Side-chain swaps in an antibody against UPF0235 protein A8O14_11255

The site on UPF0235 protein A8O14_11255 from Polynucleobacter mixes exposed nonpolar side chains with polar and charged ones across strands and loops. A binder must cover the former without denying the latter their hydrogen bonds. All structures and changes in binding described here are computational predictions, unconfirmed by measurement.

Target sequence: MTPIWLKQTPTGIVLNLHCQPGAKQTKVVGLHDGCLKISLQAPAIENRANEFLLAWLSKQLKIPQKQIQFISGQNSRIKRLEIWSPISPEQIVQQLKP

Starting antibody Fv: VH: QVQLVQSGAEVRKPGASTKVSCKASGYTLTYSRAHWVRQAPGQGLEWMGIINTNDDKTTYAQKLQGRVTMTRDTSTSTVYMELSSLRSEDTAVYYCARYDLRFYSDDLLRQYWGQGTLVTVSS VL: QSVLTQPSSVSGTPGQRVTISCSGSSSNIENGNVNWYQQLPGTAPKLLIYGNNNRQSGVPDRFSGSKSGTSASLAISGLQSEDEADYYCAALIPDINLMVFGGGTKLTVL

The two are predicted to dock like this:
Amino acid sequence: MTPIWLKQTPTGIVLNLHCQPGAKQTKVVGLHDGCLKISLQAPAIENRANEFLLAWLSKQLKIPQKQIQFISGQNSRIKRLEIWSPISPEQIVQQLKP
Amino acid sequence: QVQLVQSGAEVRKPGASTKVSCKASGYTLTYSRAHWVRQAPGQGLEWMGIINTNDDKTTYAQKLQGRVTMTRDTSTSTVYMELSSLRSEDTAVYYCARYDLRFYSDDLLRQYWGQGTLVTVSS
Amino acid sequence: QSVLTQPSSVSGTPGQRVTISCSGSSSNIENGNVNWYQQLPGTAPKLLIYGNNNRQSGVPDRFSGSKSGTSASLAISGLQSEDEADYYCAALIPDINLMVFGGGTKLTVL
Repeated sequence: MTPIWLKQTPTGIVLNLHCQPGAKQTKVVGLHDGCLKISLQAPAIENRANEFLLAWLSKQLKIPQKQIQFISGQNSRIKRLEIWSPISPEQIVQQLKP
Repeated sequence: QVQLVQSGAEVRKPGASTKVSCKASGYTLTYSRAHWVRQAPGQGLEWMGIINTNDDKTTYAQKLQGRVTMTRDTSTSTVYMELSSLRSEDTAVYYCARYDLRFYSDDLLRQYWGQGTLVTVSS
Repeated sequence: QSVLTQPSSVSGTPGQRVTISCSGSSSNIENGNVNWYQQLPGTAPKLLIYGNNNRQSGVPDRFSGSKSGTSASLAISGLQSEDEADYYCAALIPDINLMVFGGGTKLTVL
């Protein structure tokens, strides 16, 4: 029952996200091409949007921000992140409320 | 079809350096993490560190900090582990392992191990 | 001096269920994830279990992983002679992404 945007690995849980900065509201919008789509109430400036995304995920998942790391996509709407935590896939789904 | 092929066995003197390579054959793995693990004769496994092949970010075991360097060459799909200031206790088989971080429709974890490289440190 | 403690050996007979323990701390097992590796004589290690309880592809369902508090366990049911190997737990320390291995357990099938 693992979502298509989430993968467990030996080093953590990988999230495959599609991020859209410049929105009026931060929320999970739904699925987009196998990614979890997230609108961000943040400027469409790469490092600002990335910092906001990491802080928002940290708050939603209750995980220290330094344990959420980019694998790829710092300069892209398609972002892959790794979470270094015992959080389960089920808990991630519950807390992000897709 | 993906295989990890490591460089051949080496003999080094104390104080020298060694650089072990680990090449993925078959095709390029651009989104992966590579681990290095060593095993001294008759001993258990010891984690050495990890490199992200996408951006070269590394984390090393605290015991080896300052002596180990991990690098990659994306054009040849190869990762390297270099260990300097060698001591006799560095004699071990050195393994690389790579975990593919891409998403596939079959949801399988794609993990690969090299065959191991014996590095002997003796005078 | 391994941070994760495993028994040095465990034995069983074909068909039995055996368990291999891995004792650690809050900073590694409890707050992190545990992987298990099998190493047959003369071969590279092979991942069996990752993320505490996920079986790697091709690993029979008679292998299972679990954790509770600061301890983790690998269980092998229906023991077979081919299971004779060394088994290692490993844990990721989450805030610094460091992995540590246990000392290993030699499983003997009698």

Antibody residues are marked HC (heavy chain) or LC (light chain), and unmarked residues belong to the target. Numbering is sequential along each chain. Each mutant is built on, and compared with, the best design so far.

Mutant 1. HC asparagine 54 to glutamine alters a hydrogen-bond partner of the Ile71 backbone, HC tyrosine 99 to phenylalanine a contact with Pro10, and LC tyrosine 50 to lysine a ring lying against Gln8, Thr9 and Pro10. Predicted binding is far weaker, and the starting design stays. No reliable pose emerges, so the new contacts are unknown. Trading a broad ring for a flexible, charged chain may be costly, but no swap is tested alone.

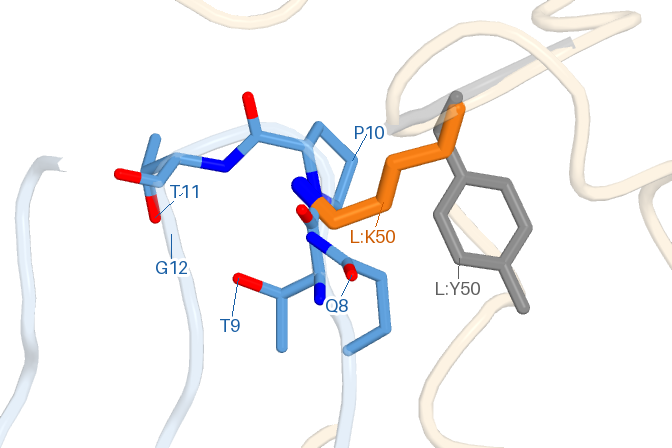
LC tyrosine 50 to lysine, overlaid on the earlier pose near Gln8 to Gly12, with the old side chain gray, the new one orange and target residues blue. These views use one predicted model apiece and draw its polar contacts as dashes; a bond that most other predictions lack is treated as absent in the text.

Mutant 2. The swaps are HC serine 105 to proline, LC aspartate 95 to asparagine and LC asparagine 97 to arginine. The serine has no stable contact, the aspartate grazes Lys66 and Gln67, and the asparagine rests on Trp84. Predicted binding is stronger, and all three swaps carry forward. LC Arg97 stays on Trp84, plausibly because its flat, positive group suits an aromatic face. LC Asn95 brushes Gln67 and Trp84, while HC Pro105 makes no lasting contact. The pose also shifts, adding contacts at Thr11 and Ile71 but losing hydrogen bonds to Lys7, so the cause is uncertain.

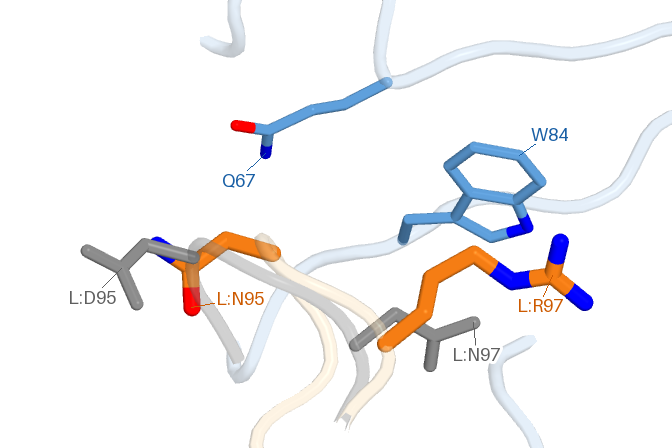
LC aspartate 95 to asparagine and asparagine 97 to arginine near Gln67 and Trp84, with the old binder overlaid on the new pose.

Mutant 3. HC glutamine 111 to glutamate comes with LC asparagine 33 to isoleucine and LC leucine 92 to phenylalanine. The glutamine has no consistent partner, the asparagine skims Gln8, and the leucine contacts Thr11. Stronger binding is predicted, making this the best design so far. LC Ile33 and LC Phe92 both press on Thr11, and HC Glu111 grazes Pro10. HC Tyr99 gains a hydrogen bond to Thr11 as other HC contacts there disappear. The combination may suit threonine's dual character, covering its methyl group while pairing its hydroxyl.

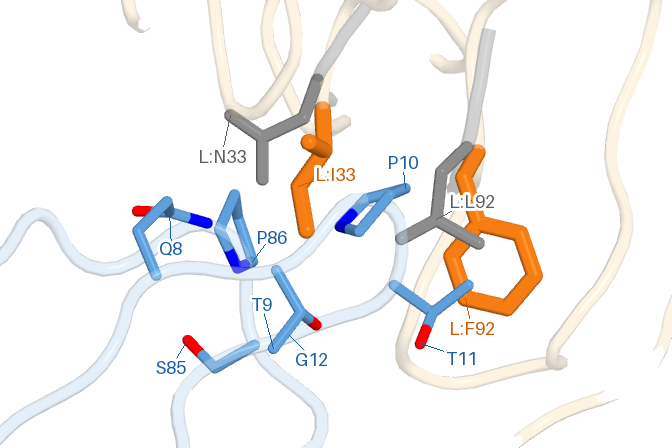
LC asparagine 33 to isoleucine and leucine 92 to phenylalanine beside Gln8 to Gly12, Ser85 and Pro86.

Mutant 4. This combines HC asparagine 54 to tyrosine, HC aspartate 107 to threonine and LC asparagine 95 to threonine. The old residues respectively hydrogen-bond to the Ile71 backbone, graze Thr2, Pro3 and Leu6, and contact Gln67. Predicted binding is about the same, and the swaps are not kept. HC Tyr54 touches Ile71 without the hydrogen bond, LC Thr95 only brushes Gln67 and Trp84, and HC Thr107 reaches Ile4. Gains and losses may cancel.

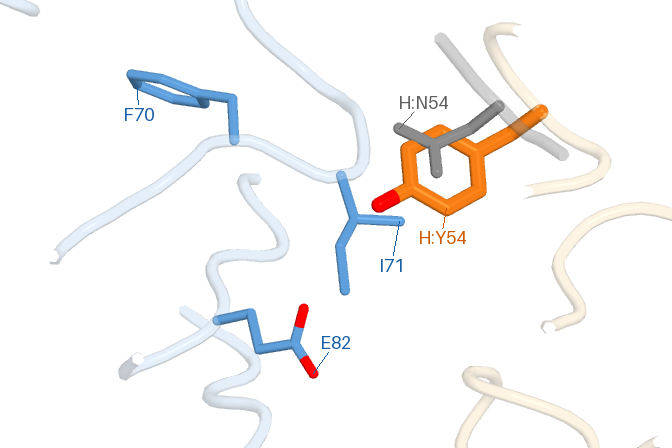
HC asparagine 54 to tyrosine near Phe70, Ile71 and Glu82.

Mutant 5. HC tyrosine 99 to methionine replaces a ring that spans Thr9 to Thr11 and hydrogen-bonds to Thr11. LC asparagine 35 to tyrosine alters a residue that touches Pro10 and bonds to its backbone, and LC asparagine 95 to serine shortens a contact with Gln67. The mutant is dropped, with far weaker predicted binding. HC Met99 loses the hydrogen bond and LC Ser95 barely reaches Gln67. LC Tyr35 keeps both Pro10 interactions, so any cost there may come from its bulk.

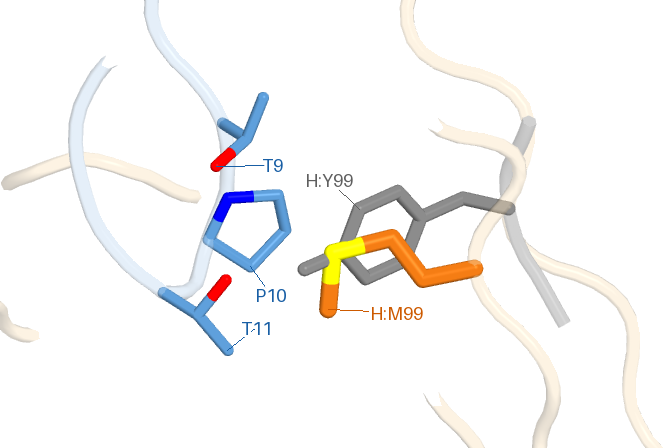
HC tyrosine 99 to methionine beside Thr9, Pro10 and Thr11.

Mutant 6. LC isoleucine 33 to phenylalanine and LC phenylalanine 92 to leucine change contacts with Thr11, while LC asparagine 35 to histidine changes the partner of the Pro10 backbone. Predicted binding weakens, and none is retained. LC Phe33 extends to Gly12 and Pro86, and LC Leu92 and LC His35 keep the old contacts. The contacts offer little explanation, although both rings tried at LC 35 accompany a loss, hinting at limited room.

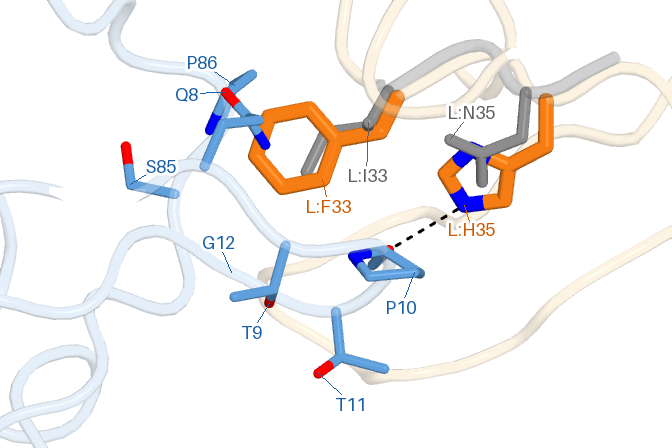
LC isoleucine 33 to phenylalanine and asparagine 35 to histidine near Gln8 to Gly12, Ser85 and Pro86.

Mutant 7. HC tyrosine 99 to tryptophan enlarges the ring on Thr9 to Thr11. HC arginine 102 to alanine trims a residue whose backbone bonds to Lys7, and LC arginine 97 to asparagine restores the original neighbor of Trp84. Binding is predicted to be weaker, so the best design so far stands. The hydrogen bonds from HC 99 and HC 102 disappear. LC Asn97 still meets Trp84, but lacks the positive charge that may favor this pairing.

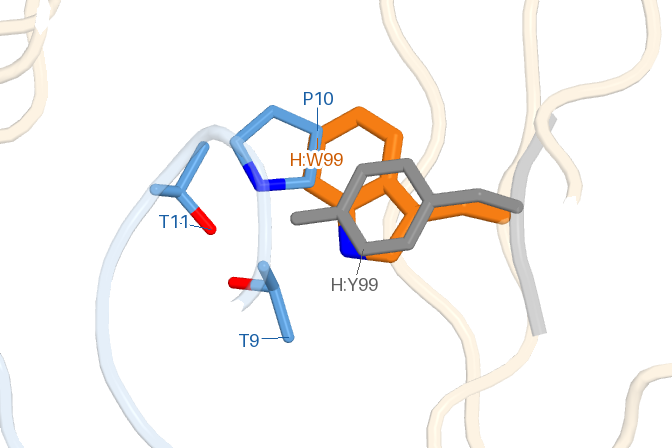
HC tyrosine 99 to tryptophan beside Thr9, Pro10 and Thr11.

Mutant 8. The swaps are HC tyrosine 31 to phenylalanine, HC aspartate 100 to leucine and LC arginine 97 to serine. The tyrosine lies on Ile71 and Ser72, the aspartate's backbone bonds to Lys7, and the arginine contacts Trp84. With weaker predicted binding, the mutant is discarded. Neither new HC residue holds a stable contact, LC Ser97 only skims Trp84, and hydrogen bonds to Gln69 and Ile71 vanish. The cost may be spread across these losses.

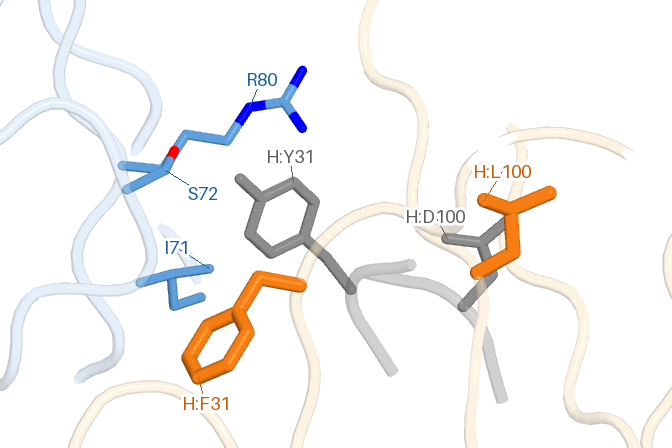
HC tyrosine 31 to phenylalanine and aspartate 100 to leucine near Ile71, Ser72 and Arg80.

Mutant 9. HC lysine 57 to arginine, HC tyrosine 99 to methionine and HC leucine 101 to isoleucine alter the partners of Gln69, Thr9 to Thr11, and Ile71, respectively. Predicted binding hardly changes, and nothing carries forward. HC Arg57 preserves the hydrogen bond to Gln69 and adds contact with Trp84, while HC Ile101 stays on Ile71. HC Met99 again packs without bonding to Thr11, so it is unlikely to explain mutant 5 by itself.

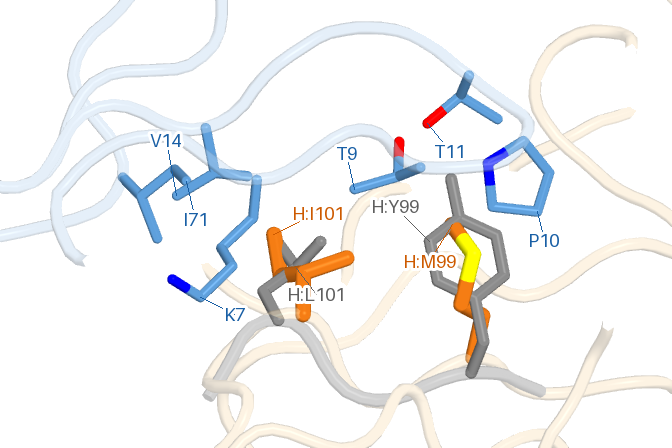
HC tyrosine 99 to methionine and leucine 101 to isoleucine near Lys7, Thr9 to Thr11, Val14 and Ile71.

Mutant 10. HC tyrosine 99 to asparagine, at Thr9 to Thr11, joins HC phenylalanine 103 to tryptophan and HC aspartate 107 to asparagine. The phenylalanine covers Trp5 to Lys7, Val14 and Asn16, and the aspartate grazes Thr2, Pro3 and Leu6. Predicted binding holds level, leaving the best design so far in place. HC Asn99 retains only Pro10. HC Trp103 and HC Asn107 hydrogen-bond to the backbones of Ile4 and Leu6, respectively, perhaps offsetting lost packing.

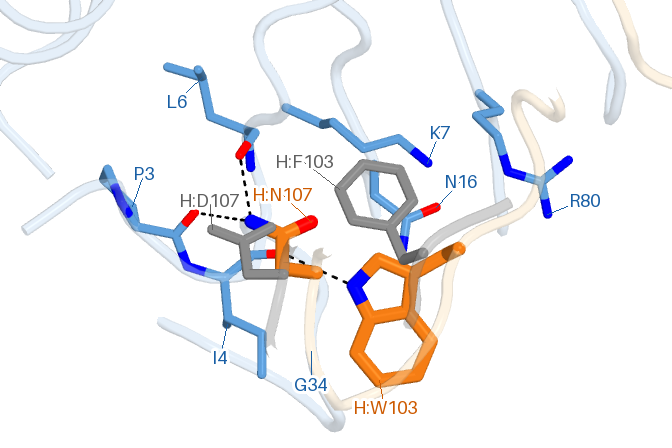
HC phenylalanine 103 to tryptophan and aspartate 107 to asparagine near Ile4, Leu6, Lys7 and Asn16.

Mutant 11. HC tyrosine 31 to asparagine and HC phenylalanine 103 to glycine remove the rings at Ile71 and Ser72 and around Trp5 to Lys7. LC isoleucine 33 to leucine reshapes a Thr11 contact. Predicted binding is essentially unchanged, and the swaps are set aside. HC Asn31 keeps Ile71, and LC Leu33 touches Thr11 and Pro86. HC Gly103 only brushes Lys7, but neighboring HC Tyr104 now meets Ile4 and Gly34, suggesting that the loop compensates.

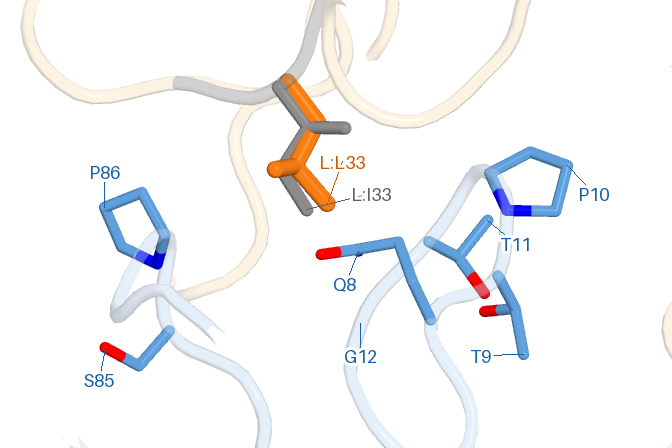
LC isoleucine 33 to leucine beside Gln8 to Gly12, Ser85 and Pro86.

Mutant 12. HC arginine 33 to serine replaces the salt-bridge partner of Glu82. HC tyrosine 99 to phenylalanine removes the hydroxyl at Thr11, and HC leucine 109 to serine shortens a contact with Thr9 and Pro10. No appreciable change in binding is predicted, and the mutant is not adopted. Neither serine holds a contact, while HC Phe99 stays on Thr9 and Pro10. The salt bridge appears dispensable here, perhaps helped by new packing on Lys7 and Arg80.

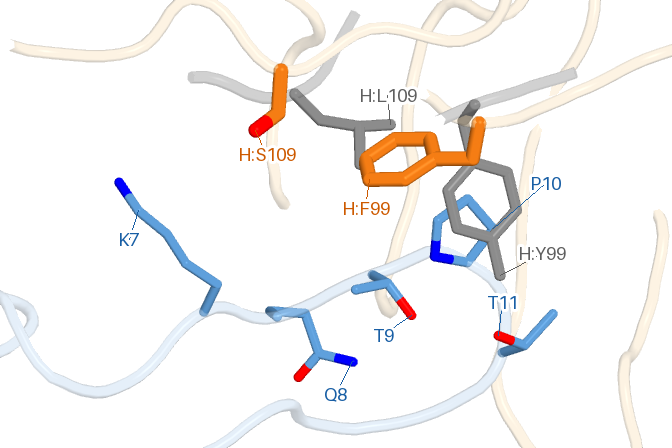
HC tyrosine 99 to phenylalanine and leucine 109 to serine near Lys7 to Thr11.

Mutant 13. The swaps are HC arginine 33 to tyrosine at Glu82, HC isoleucine 50 to leucine at a glancing Thr11 contact, and LC phenylalanine 92 to valine at Thr11. Predicted binding becomes far weaker, and all are rejected. Each new side chain touches Trp84, and HC Tyr33 hydrogen-bonds to it while lying against Glu82. Since serine is tolerated at HC 33, crowding of Glu82 or the smaller LC Val92 seems a likelier cause than the missing salt bridge alone.

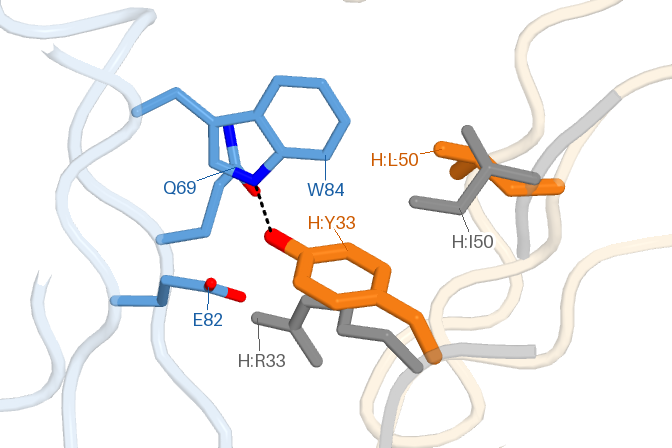
HC arginine 33 to tyrosine and isoleucine 50 to leucine near Gln69, Glu82 and Trp84, with the old binder overlaid on the new pose.

Mutant 14. HC tyrosine 99 to histidine and HC phenylalanine 103 to methionine change the rings on Thr9 to Thr11 and around Trp5 to Lys7. LC arginine 97 to leucine removes the charge beside Trp84. Far weaker binding is predicted, so the swaps are dropped. HC His99 keeps only Pro10, HC Met103 loses Trp5 and Asn16, and LC Leu97 still touches Trp84. Both HC positions tolerate other swaps, which casts suspicion on the loss of arginine.

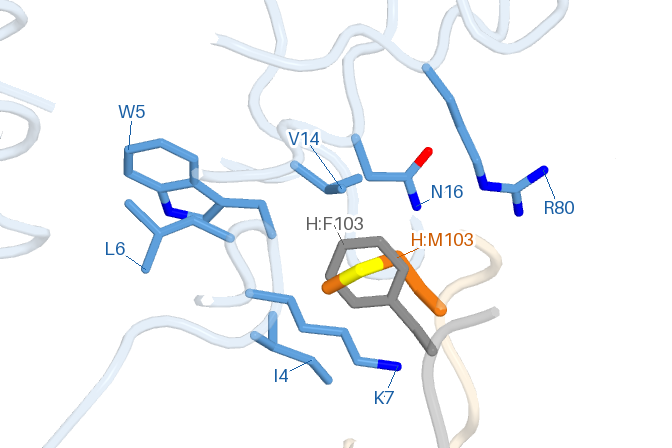
HC phenylalanine 103 to methionine near Ile4 to Lys7, Val14, Asn16 and Arg80.

Mutant 15. HC arginine 33 to valine, LC tyrosine 50 to asparagine and LC phenylalanine 92 to tyrosine alter the partners of Glu82, Gln8 to Pro10, and Thr11, respectively. Predicted binding is weaker, and the mutant is not kept. HC Val33 merely grazes Thr11 and Glu82, and HC Asn52 now bonds to Glu82. Both LC residues keep their contacts, though asparagine presumably covers Pro10 less well than a ring does.

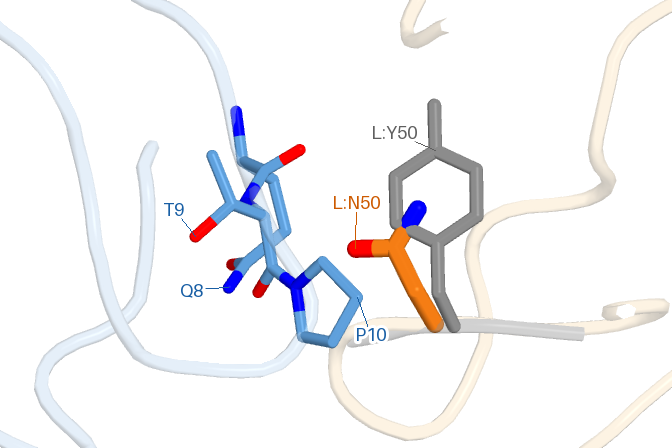
LC tyrosine 50 to asparagine beside Gln8, Thr9 and Pro10.

The best design overall is mutant 3, with a confidently modelled interface and far stronger predicted binding than the start. It carries HC Pro105 and HC Glu111, along with LC Ile33, LC Phe92, LC Asn95 and LC Arg97.

Final sequence: VH: QVQLVQSGAEVRKPGASTKVSCKASGYTLTYSRAHWVRQAPGQGLEWMGIINTNDDKTTYAQKLQGRVTMTRDTSTSTVYMELSSLRSEDTAVYYCARYDLRFYPDDLLREYWGQGTLVTVSS VL: QSVLTQPSSVSGTPGQRVTISCSGSSSNIENGIVNWYQQLPGTAPKLLIYGNNNRQSGVPDRFSGSKSGTSASLAISGLQSEDEADYYCAAFIPNIRLMVFGGGTKLTVL

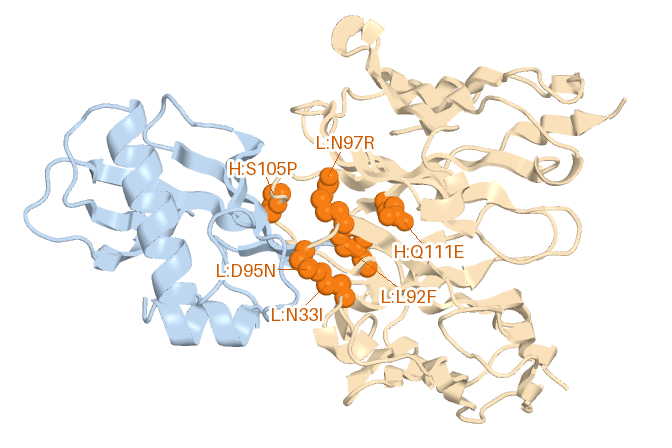
The final complex, with the target pale blue, the binder pale orange and side chains that differ from the start as orange spheres.

The predictions favor close coverage of the target's Gln8 to Thr11 segment and of Trp84, although every preference is inferred from combined swaps. At Pro10 they favor the ring of LC Tyr50 and a compact hydrogen-bond donor, LC Asn35. At Thr11 they favor phenylalanine at LC 92 and a branched aliphatic residue at LC 33. Trp84 appears to prefer the long, positive LC Arg97. Every mutant that gives up LC Tyr50, LC Asn35, LC Phe92 or LC Arg97 has weaker predicted binding, so rings at LC 35 and the neutral replacements tried at LC 97 are among the swaps to avoid.

HC Arg33, HC Tyr99 and HC Phe103 make prominent contacts, yet each is replaceable in some combinations. Tyrosine or valine at HC 33, beside Glu82, looks less suitable than arginine or serine. Additional contacts, even with Trp84, do not by themselves mean stronger predicted binding.